The target is prophage P2a protein 54, from Bacilli.

Target sequence: MSFDLGKFLTEGLIDSVNNGLIPSDLATVYAGNYLVKSLITQAQVIQVSDAIVAYKAAQAEAAKQADSSLATQTEDTVH

Starting nanobody (numbered sequentially along the chain): QVQLVESGGGLVQAGGSLRLSCAASGFLSVLEISAWFRRAPGKEREFVAAINGSGRITYYADSVKGRFTISRDHAKNTVSLQMNSLRPEDTAVYYCAALVLYLPGYYDIDIDEYWGQGTRVTVSA

Computed backbone of the complex, before any changes:
């Protein structure tokens, strides 16, 4: 009886973003279409938006740490 | 157009196992949802299990948790339902369903629902 399609769609979309399966802009388009078609709620659109913000922040932090590590390694090699 | 074809149904004794397969043609999508539903005689169609396009997220009806496993084989474009510890109350016609997303335009998304014709499972006492 209790299959929550909206929850399933929301979790699937967030998982796809977190694992790099779709770009964030496309995930936003899908969430909007799900809302217009009454498949998910506004609260669930916000859940997707929050997940995208968190994903982008994590990617930015990882890139900064990788660049710092590479720069340090390159400087050591030169010297 | 997507077509879904179920197979693997049959007659089995209680406690036995069956593996249902659902072959899909004409779609490949990360965001598709595949599901199994069943209809027992005199009852409404009920949800059994679902799996997302990547195969990473699954969901089960309480009545089948621990006994049934849904899985996806991307290379064969199939979705399977492994049914173990079968009971007479599992007797039903099992239907494969899919929710497929199309992106025909820049901001247009179409969502289509597809159903197979069903495969009969009979579990004898």
């Amino acid at each position: 009886m209790s299959f929550d399609l909206g929850k399933f769609l929301t979790e699937g979309l967030i998982d796809s973003v977190n694992n790099g399966l779709i770009p964030s802009d496309l995930a936003t388009v899908y969430a909007g279409n799900y809302l217009v078609k009454s498949l998910i709620t506004q609260a669930q659109v916000i859940q997707v938006s929050d997940a995208i913000v968190a994903y982008k922040a994590a990617q930015a932090e990882a890139a900064k740490q990788a660049d710092s590590s590479l720069a340090t390694q390159t400087e050591d090699t030169v010297h | 157009q997507v077509q879904l074809v179920e197979s693997g149904g049959g007659l089995v004794q209680a406690g036995g196992s069956l593996r249902l397969s659902c072959a899909a043609s004409g779609f490949l999508s990360v965001l598709e949802i595949s599901a199994w539903f069943r209809r027992a005689p005199g009852k409404e169609r009920e949800f059994v299990a679902a799996i997302n396009g990547s195969g990473r997220i699954t969901y089960y009806a309480d009545s089948v948790k621990g006994r049934f496993t849904i899985s996806r084989d991307h290379a064969k474009n199939t979705v399977s339902l492994q049914m173990n510890s079968l009971r007479p109350e599992d007797t039903a016609v099992y239907y494969c369903a899919a929710l497929v997303l199309y992106l025909p335009g820049y901001y247009d998304i179409d969502i289509d629902e597809y159903w197979g014709q069903g495969t009969r499972v009979t579990v004898s006492a």

Every structure and every change in binding described here is a computational prediction, unconfirmed by measurement.

The first mutant of the binder combines I33L, S54Y and I57H. I33 in CDR1 rests on target F8 and L9. In CDR2, S54 grazes target D15 and L21, and I57 lies against target F8, E11 and D15. The model suggests that these replacements lower affinity. No reliable pose emerges to show which is responsible, and the starting design remains the parent sequence.

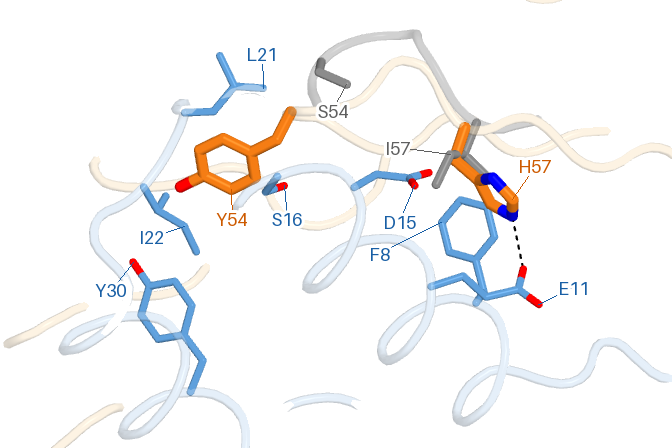
I57H and S54Y near target F8, E11, D15 and L21, with old side chains gray, new ones orange and target residues blue. Throughout, dashed lines are the polar contacts of just the one model drawn; only those that persist from model to model count as bonds in the text.

I57L alone changes the CDR2 residue lying against target F8, E11 and D15. Relative to the parent sequence, it is predicted to make a better binder, and it is carried forward. Leucine keeps the same partners, so its different branching may simply fit this helix better. Elsewhere, binder L99 gains target L5, I111 gains target L39, and the I109 backbone hydrogen-bonds to target K37. Binder V30, L31 and L103 lose target L21, I22 and L26, respectively.

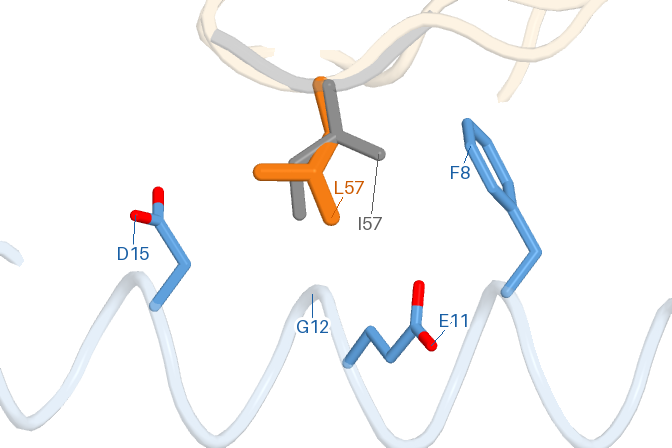
I57L beside target F8, E11, G12 and D15.

L57T, Y107D and I109P come together. L57 meets target F8, E11 and D15. In CDR3, Y107 skims target N33, while I109 contacts target Y30, N33, Y34 and K37. The mutant is predicted to associate far less readily than the parent sequence. Its pose is uncertain, but threonine offers less nonpolar surface, and proline could distort the backbone that bonds to target K37.

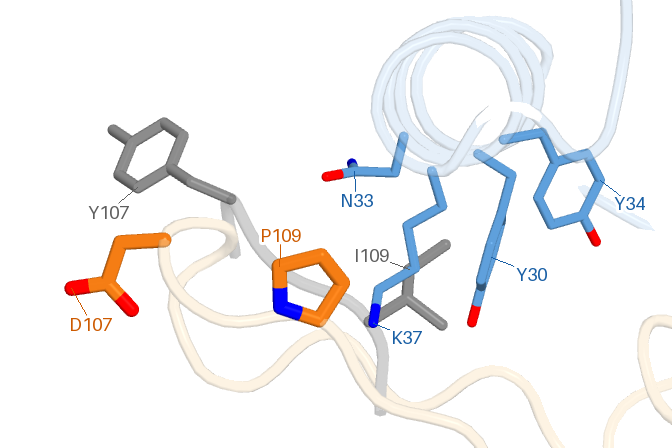
I109P and Y107D with target Y30, N33, Y34 and K37.

N52D, R56L and T58E all fall in CDR2. N52 rests on target F8, which T58 only brushes, and R56 forms a salt bridge with target D15 and a hydrogen bond with target N19. Interaction is expected to be strongly disfavoured. There is no dependable pose, though removing the arginine and adding two acids plausibly turns attraction to target D15 into repulsion.

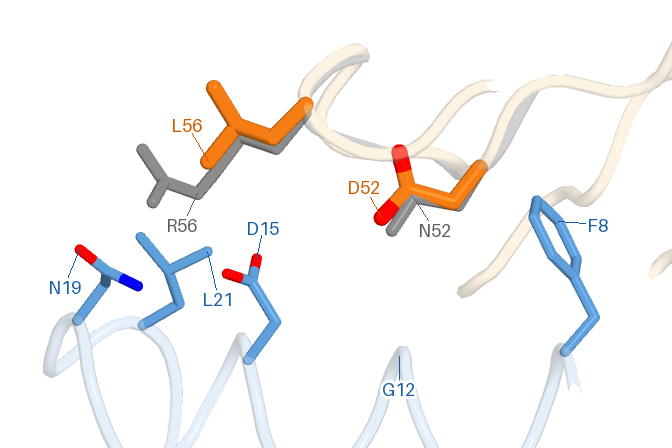
R56L and N52D, laid onto the parent's pose, with target F8, D15 and N19.

I51K, S54M and I111D alter two marginal CDR2 contacts, I51 by target F8 and S54 by target D15 and L21, along with CDR3's I111, which leans on target K37 and L39. Modelled affinity falls below that of the parent sequence. The binder cannot be placed with confidence. Aspartate might pair with target K37, but would probably give up isoleucine's nonpolar packing.

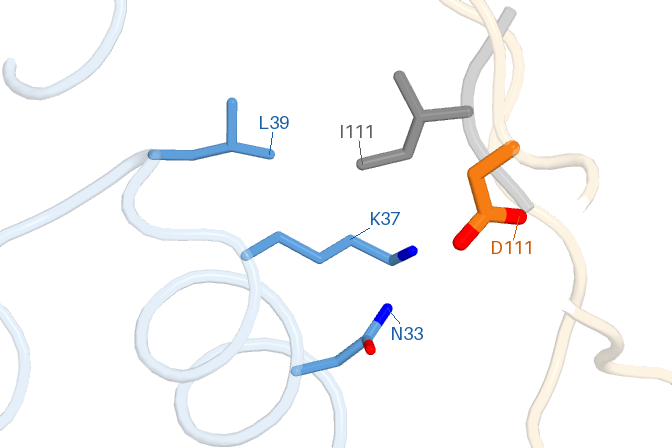
I111D near target N33, K37 and L39.

I51T, L57Y and L101Y follow. I51 grazes target F8, L57 covers target F8, E11 and D15, and L101 in CDR3 meets target Y34. Relative to the parent sequence, the predicted result is a much poorer binder. Tyrosine may be too bulky at 57, but without a trustworthy pose the three effects cannot be separated.

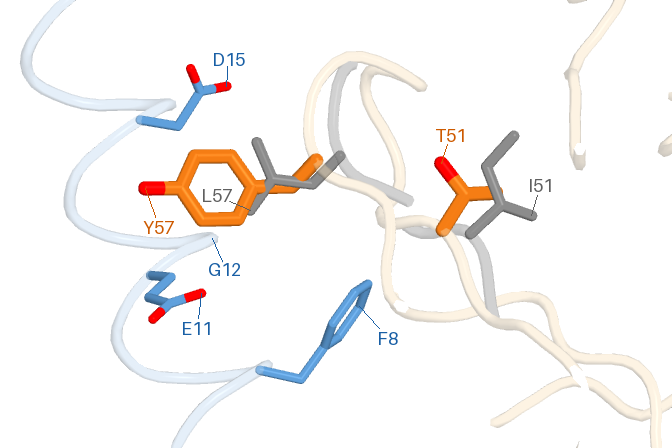
L57Y and I51T with target F8, E11, G12 and D15.

Y107D alone replaces the CDR3 tyrosine that skims target N33. This mutant is computed to associate less readily than the parent sequence. Aspartate keeps the faint contact and binder L103 gains target V29, but the I109 backbone loses its hydrogen bond to target K37. Position 107 may therefore act through the shape of the loop.

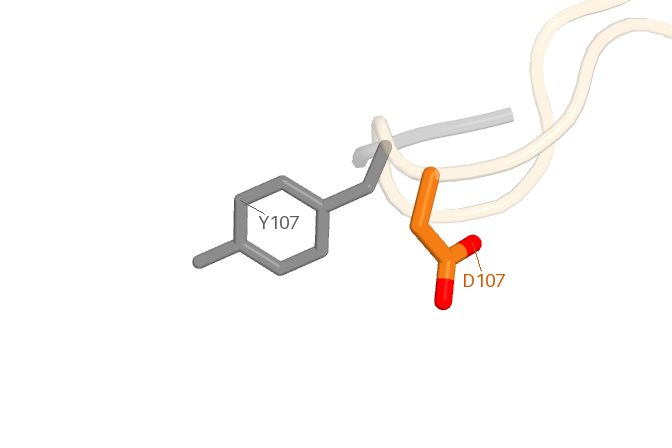
Y107D, with no target residue close enough to be drawn.

Y107N puts a neutral amide at the same site on the fringe of target N33. Interaction is expected to be disfavoured, and no reliable pose is found. Since both aspartate and asparagine fall short in this parent sequence, loss of the ring is a likelier cause than charge alone.

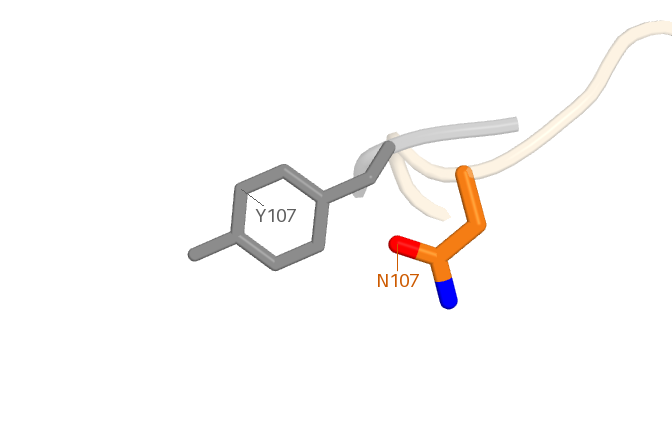
Y107N, with no target residue within drawing distance.

A50Y, R56G and Y107F are combined. A50 in CDR2 sits against target F3 and F8, R56 bonds to target D15 and N19, and Y107 brushes target N33. The model suggests much lower affinity. The pose is unresolved, but tyrosine could crowd the target's two phenylalanines, and glycine cannot supply the salt bridge.

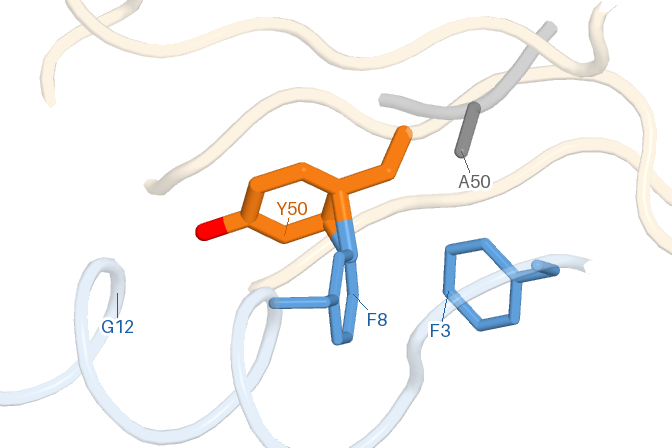
A50Y beside target F3, F8 and G12.

N52I replaces the CDR2 asparagine resting on target F8. Against the parent sequence, it makes a poorer predicted binder. Isoleucine keeps target F8 and adds G12, while binder L31 regains target I22 and I111 loses target L39. The branched side chain may shift how the binder sits, offsetting the added packing.

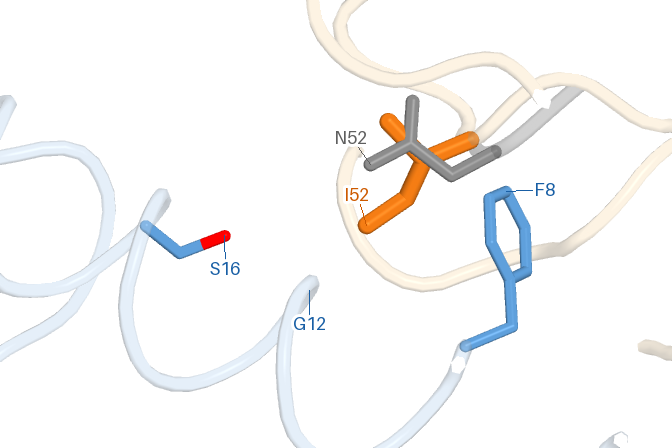
N52I with target F8, G12 and S16.

L101F, P104R and I109L all lie in CDR3. L101 touches target Y34, P104 has no lasting contact, and I109 meets target Y30, N33, Y34 and K37. The mutant is predicted to associate more readily and becomes the parent sequence. F101 spans target L9 and Y34, while R104 finds no steady partner. L109 keeps the backbone bond to target K37 and packs against the other three residues. Binder L31 also gains target I22, and L103 gains target V29. Broader nonpolar coverage may explain the gain, though no replacement is isolated.

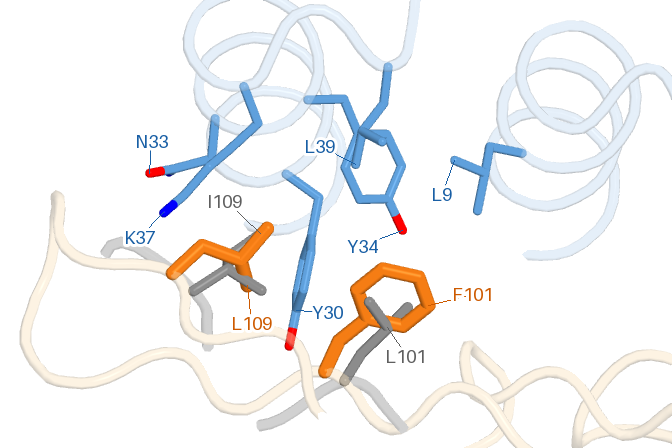
I109L and L101F among target L9, Y30, N33, Y34 and K37.

I33Y, T58I and Y107S change one residue in each CDR. I33 lies on target F8 and L9, while T58 and Y107 just reach target F8 and N33, respectively. Interaction is expected to be disfavoured. Y33 contacts target F3, L5 and F8 but leaves L9, the other two contacts stay faint, and binder Y106 loses target V29. Either loss of packing could contribute.

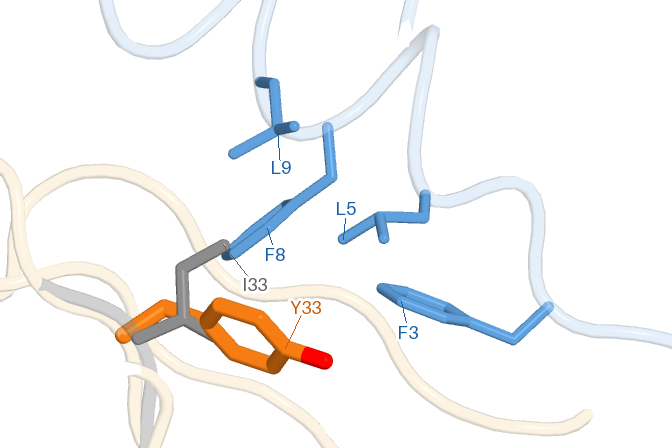
I33Y with target F3, L5, F8 and L9.

L109Q replaces the leucine that lies against target Y30, N33 and Y34 and bonds through its backbone to target K37. The model suggests a large drop in affinity. Glutamine retains only target Y30 and N33, and binder Y106 loses target V29. A polar amide probably suits this aromatic patch poorly, loosening the surrounding loop.

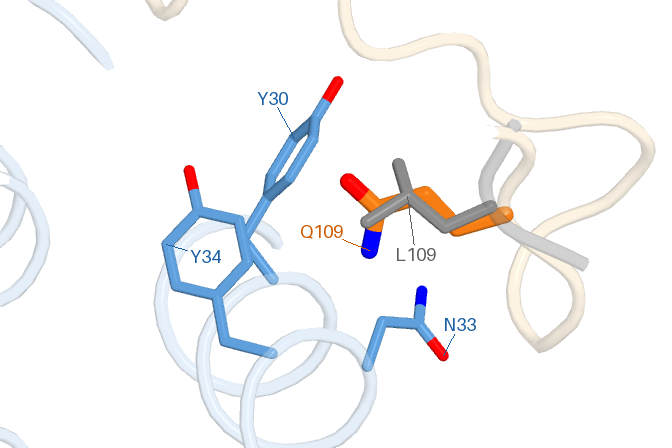
L109Q beside target Y30, N33 and Y34.

I33L, R56L and D108E come next. I33 contacts target F8 and L9, R56 engages target D15 and N19, and D108 in CDR3 grazes target N33. Relative to the parent sequence, this is predicted to be a far poorer binder, with no dependable pose. Every mutant lacking R56 has fared very badly, which points to its polar bonds, although each also carries other replacements.

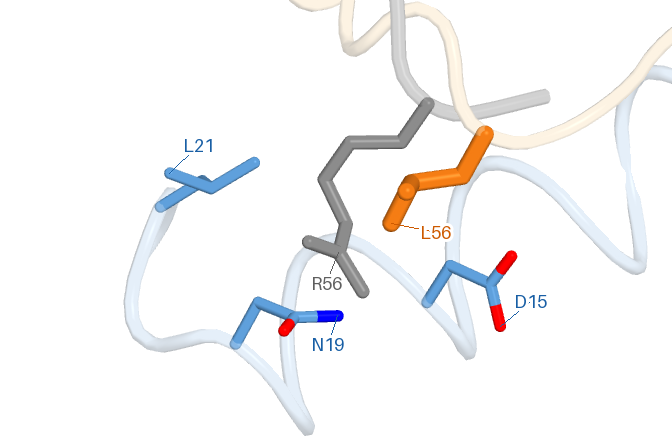
R56L near target D15, N19 and L21.

I33F, N52H and L99Y affect I33 on target F8 and L9, N52 on target F8, and CDR3's L99 on target L5. The mutant is computed to associate less readily than the parent sequence. F33 adds target F3 and L5, H52 trades target F8 for G12, and Y99 has no stable contact. Binder F101 gains target Y30, while L31 loses target L13. The lost packing may outweigh the new.

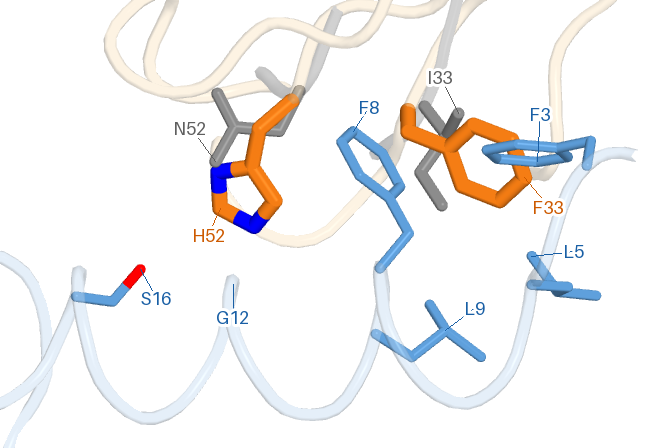
I33F and N52H with target F3, L5, F8, L9 and G12.

E32D, G105S and Y107D involve peripheral residues: E32 in CDR1 and G105 in CDR3 make no steady contact, and Y107 skims target N33. Interaction is expected to be strongly favoured, and all three enter the parent sequence. The new residues touch the target no more than the old, so their contacts do not explain the gain. Y107D alone was unfavourable in an earlier parent, so its effect may depend on context or be outweighed here.

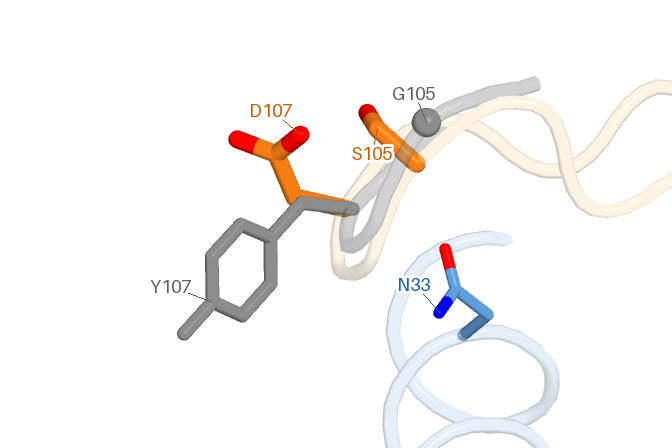
Y107D and G105S with target N33.

Y102R replaces a CDR3 tyrosine that has no persistent contact with the target. The model suggests that affinity stays about where it was. Arginine likewise finds no partner, which probably explains the tolerance, and the parent sequence is kept.

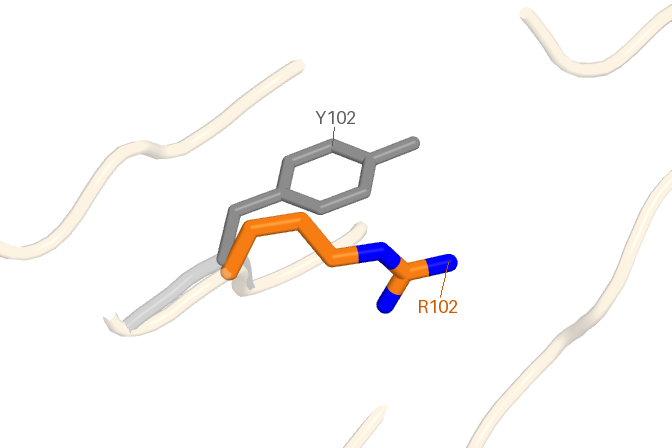
Y102R, with no target residue near enough to appear.

L109I restores the original residue where leucine now contacts target Y30, N33, Y34 and K37. Relative to the parent sequence, it is predicted to make a poorer binder. Isoleucine forms backbone hydrogen bonds to target N33 and K37 but packs against only Y30 and N33. Binder L103 loses target V29 and Y30, and Y106 loses its backbone bond to target N33. Branching close to the backbone seems to suit this version of the loop less well.

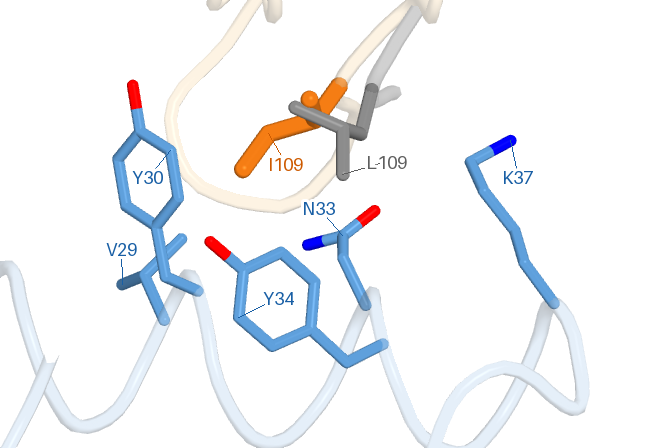
L109I among target V29, Y30, N33, Y34 and K37.

The best design overall carries E32D, I57L, L101F, P104R, G105S, Y107D and I109L. It is predicted to bind far better than the starting nanobody, and its interface is modelled with confidence.

Final sequence: QVQLVESGGGLVQAGGSLRLSCAASGFLSVLDISAWFRRAPGKEREFVAAINGSGRLTYYADSVKGRFTISRDHAKNTVSLQMNSLRPEDTAVYYCAALVFYLRSYDDLDIDEYWGQGTRVTVSA

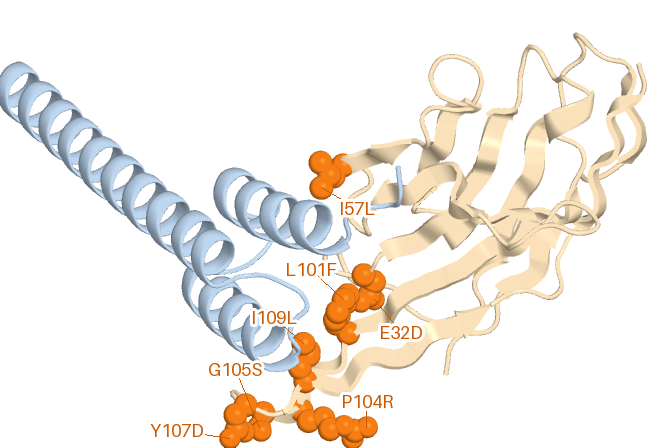
The whole final complex, with the target pale blue, the binder pale orange and side chains that differ from the start as orange spheres.

The predictions favour a largely nonpolar binding face with a charged anchor. Binder I33, F47, A50, N52, L57, Y59 and L99 cover the target's F3, L5, F8 and L9 patch, and F101 bridges target L9 and Y34. Binder L31 meets target L13, I22 and Y30, while L103, L109 and I111 follow the target helix from V29 to K37, supported by backbone hydrogen bonds from Y106 and L109. Binder R56 supplies the anchor at target D15 and N19.

Single replacements support leucine over isoleucine at binder positions 57 and 109, and argue against glutamine at 109 or isoleucine at 52. With less certainty, the combined mutants favour keeping arginine at 56, a small residue at 50 and aliphatic residues at 33, 99 and 111, and avoiding rings at 57, proline at 109 and added acids in CDR2. Position 102 tolerates either tyrosine or arginine, while D32, S105 and D107 are favoured as a set despite making almost no contact with the target.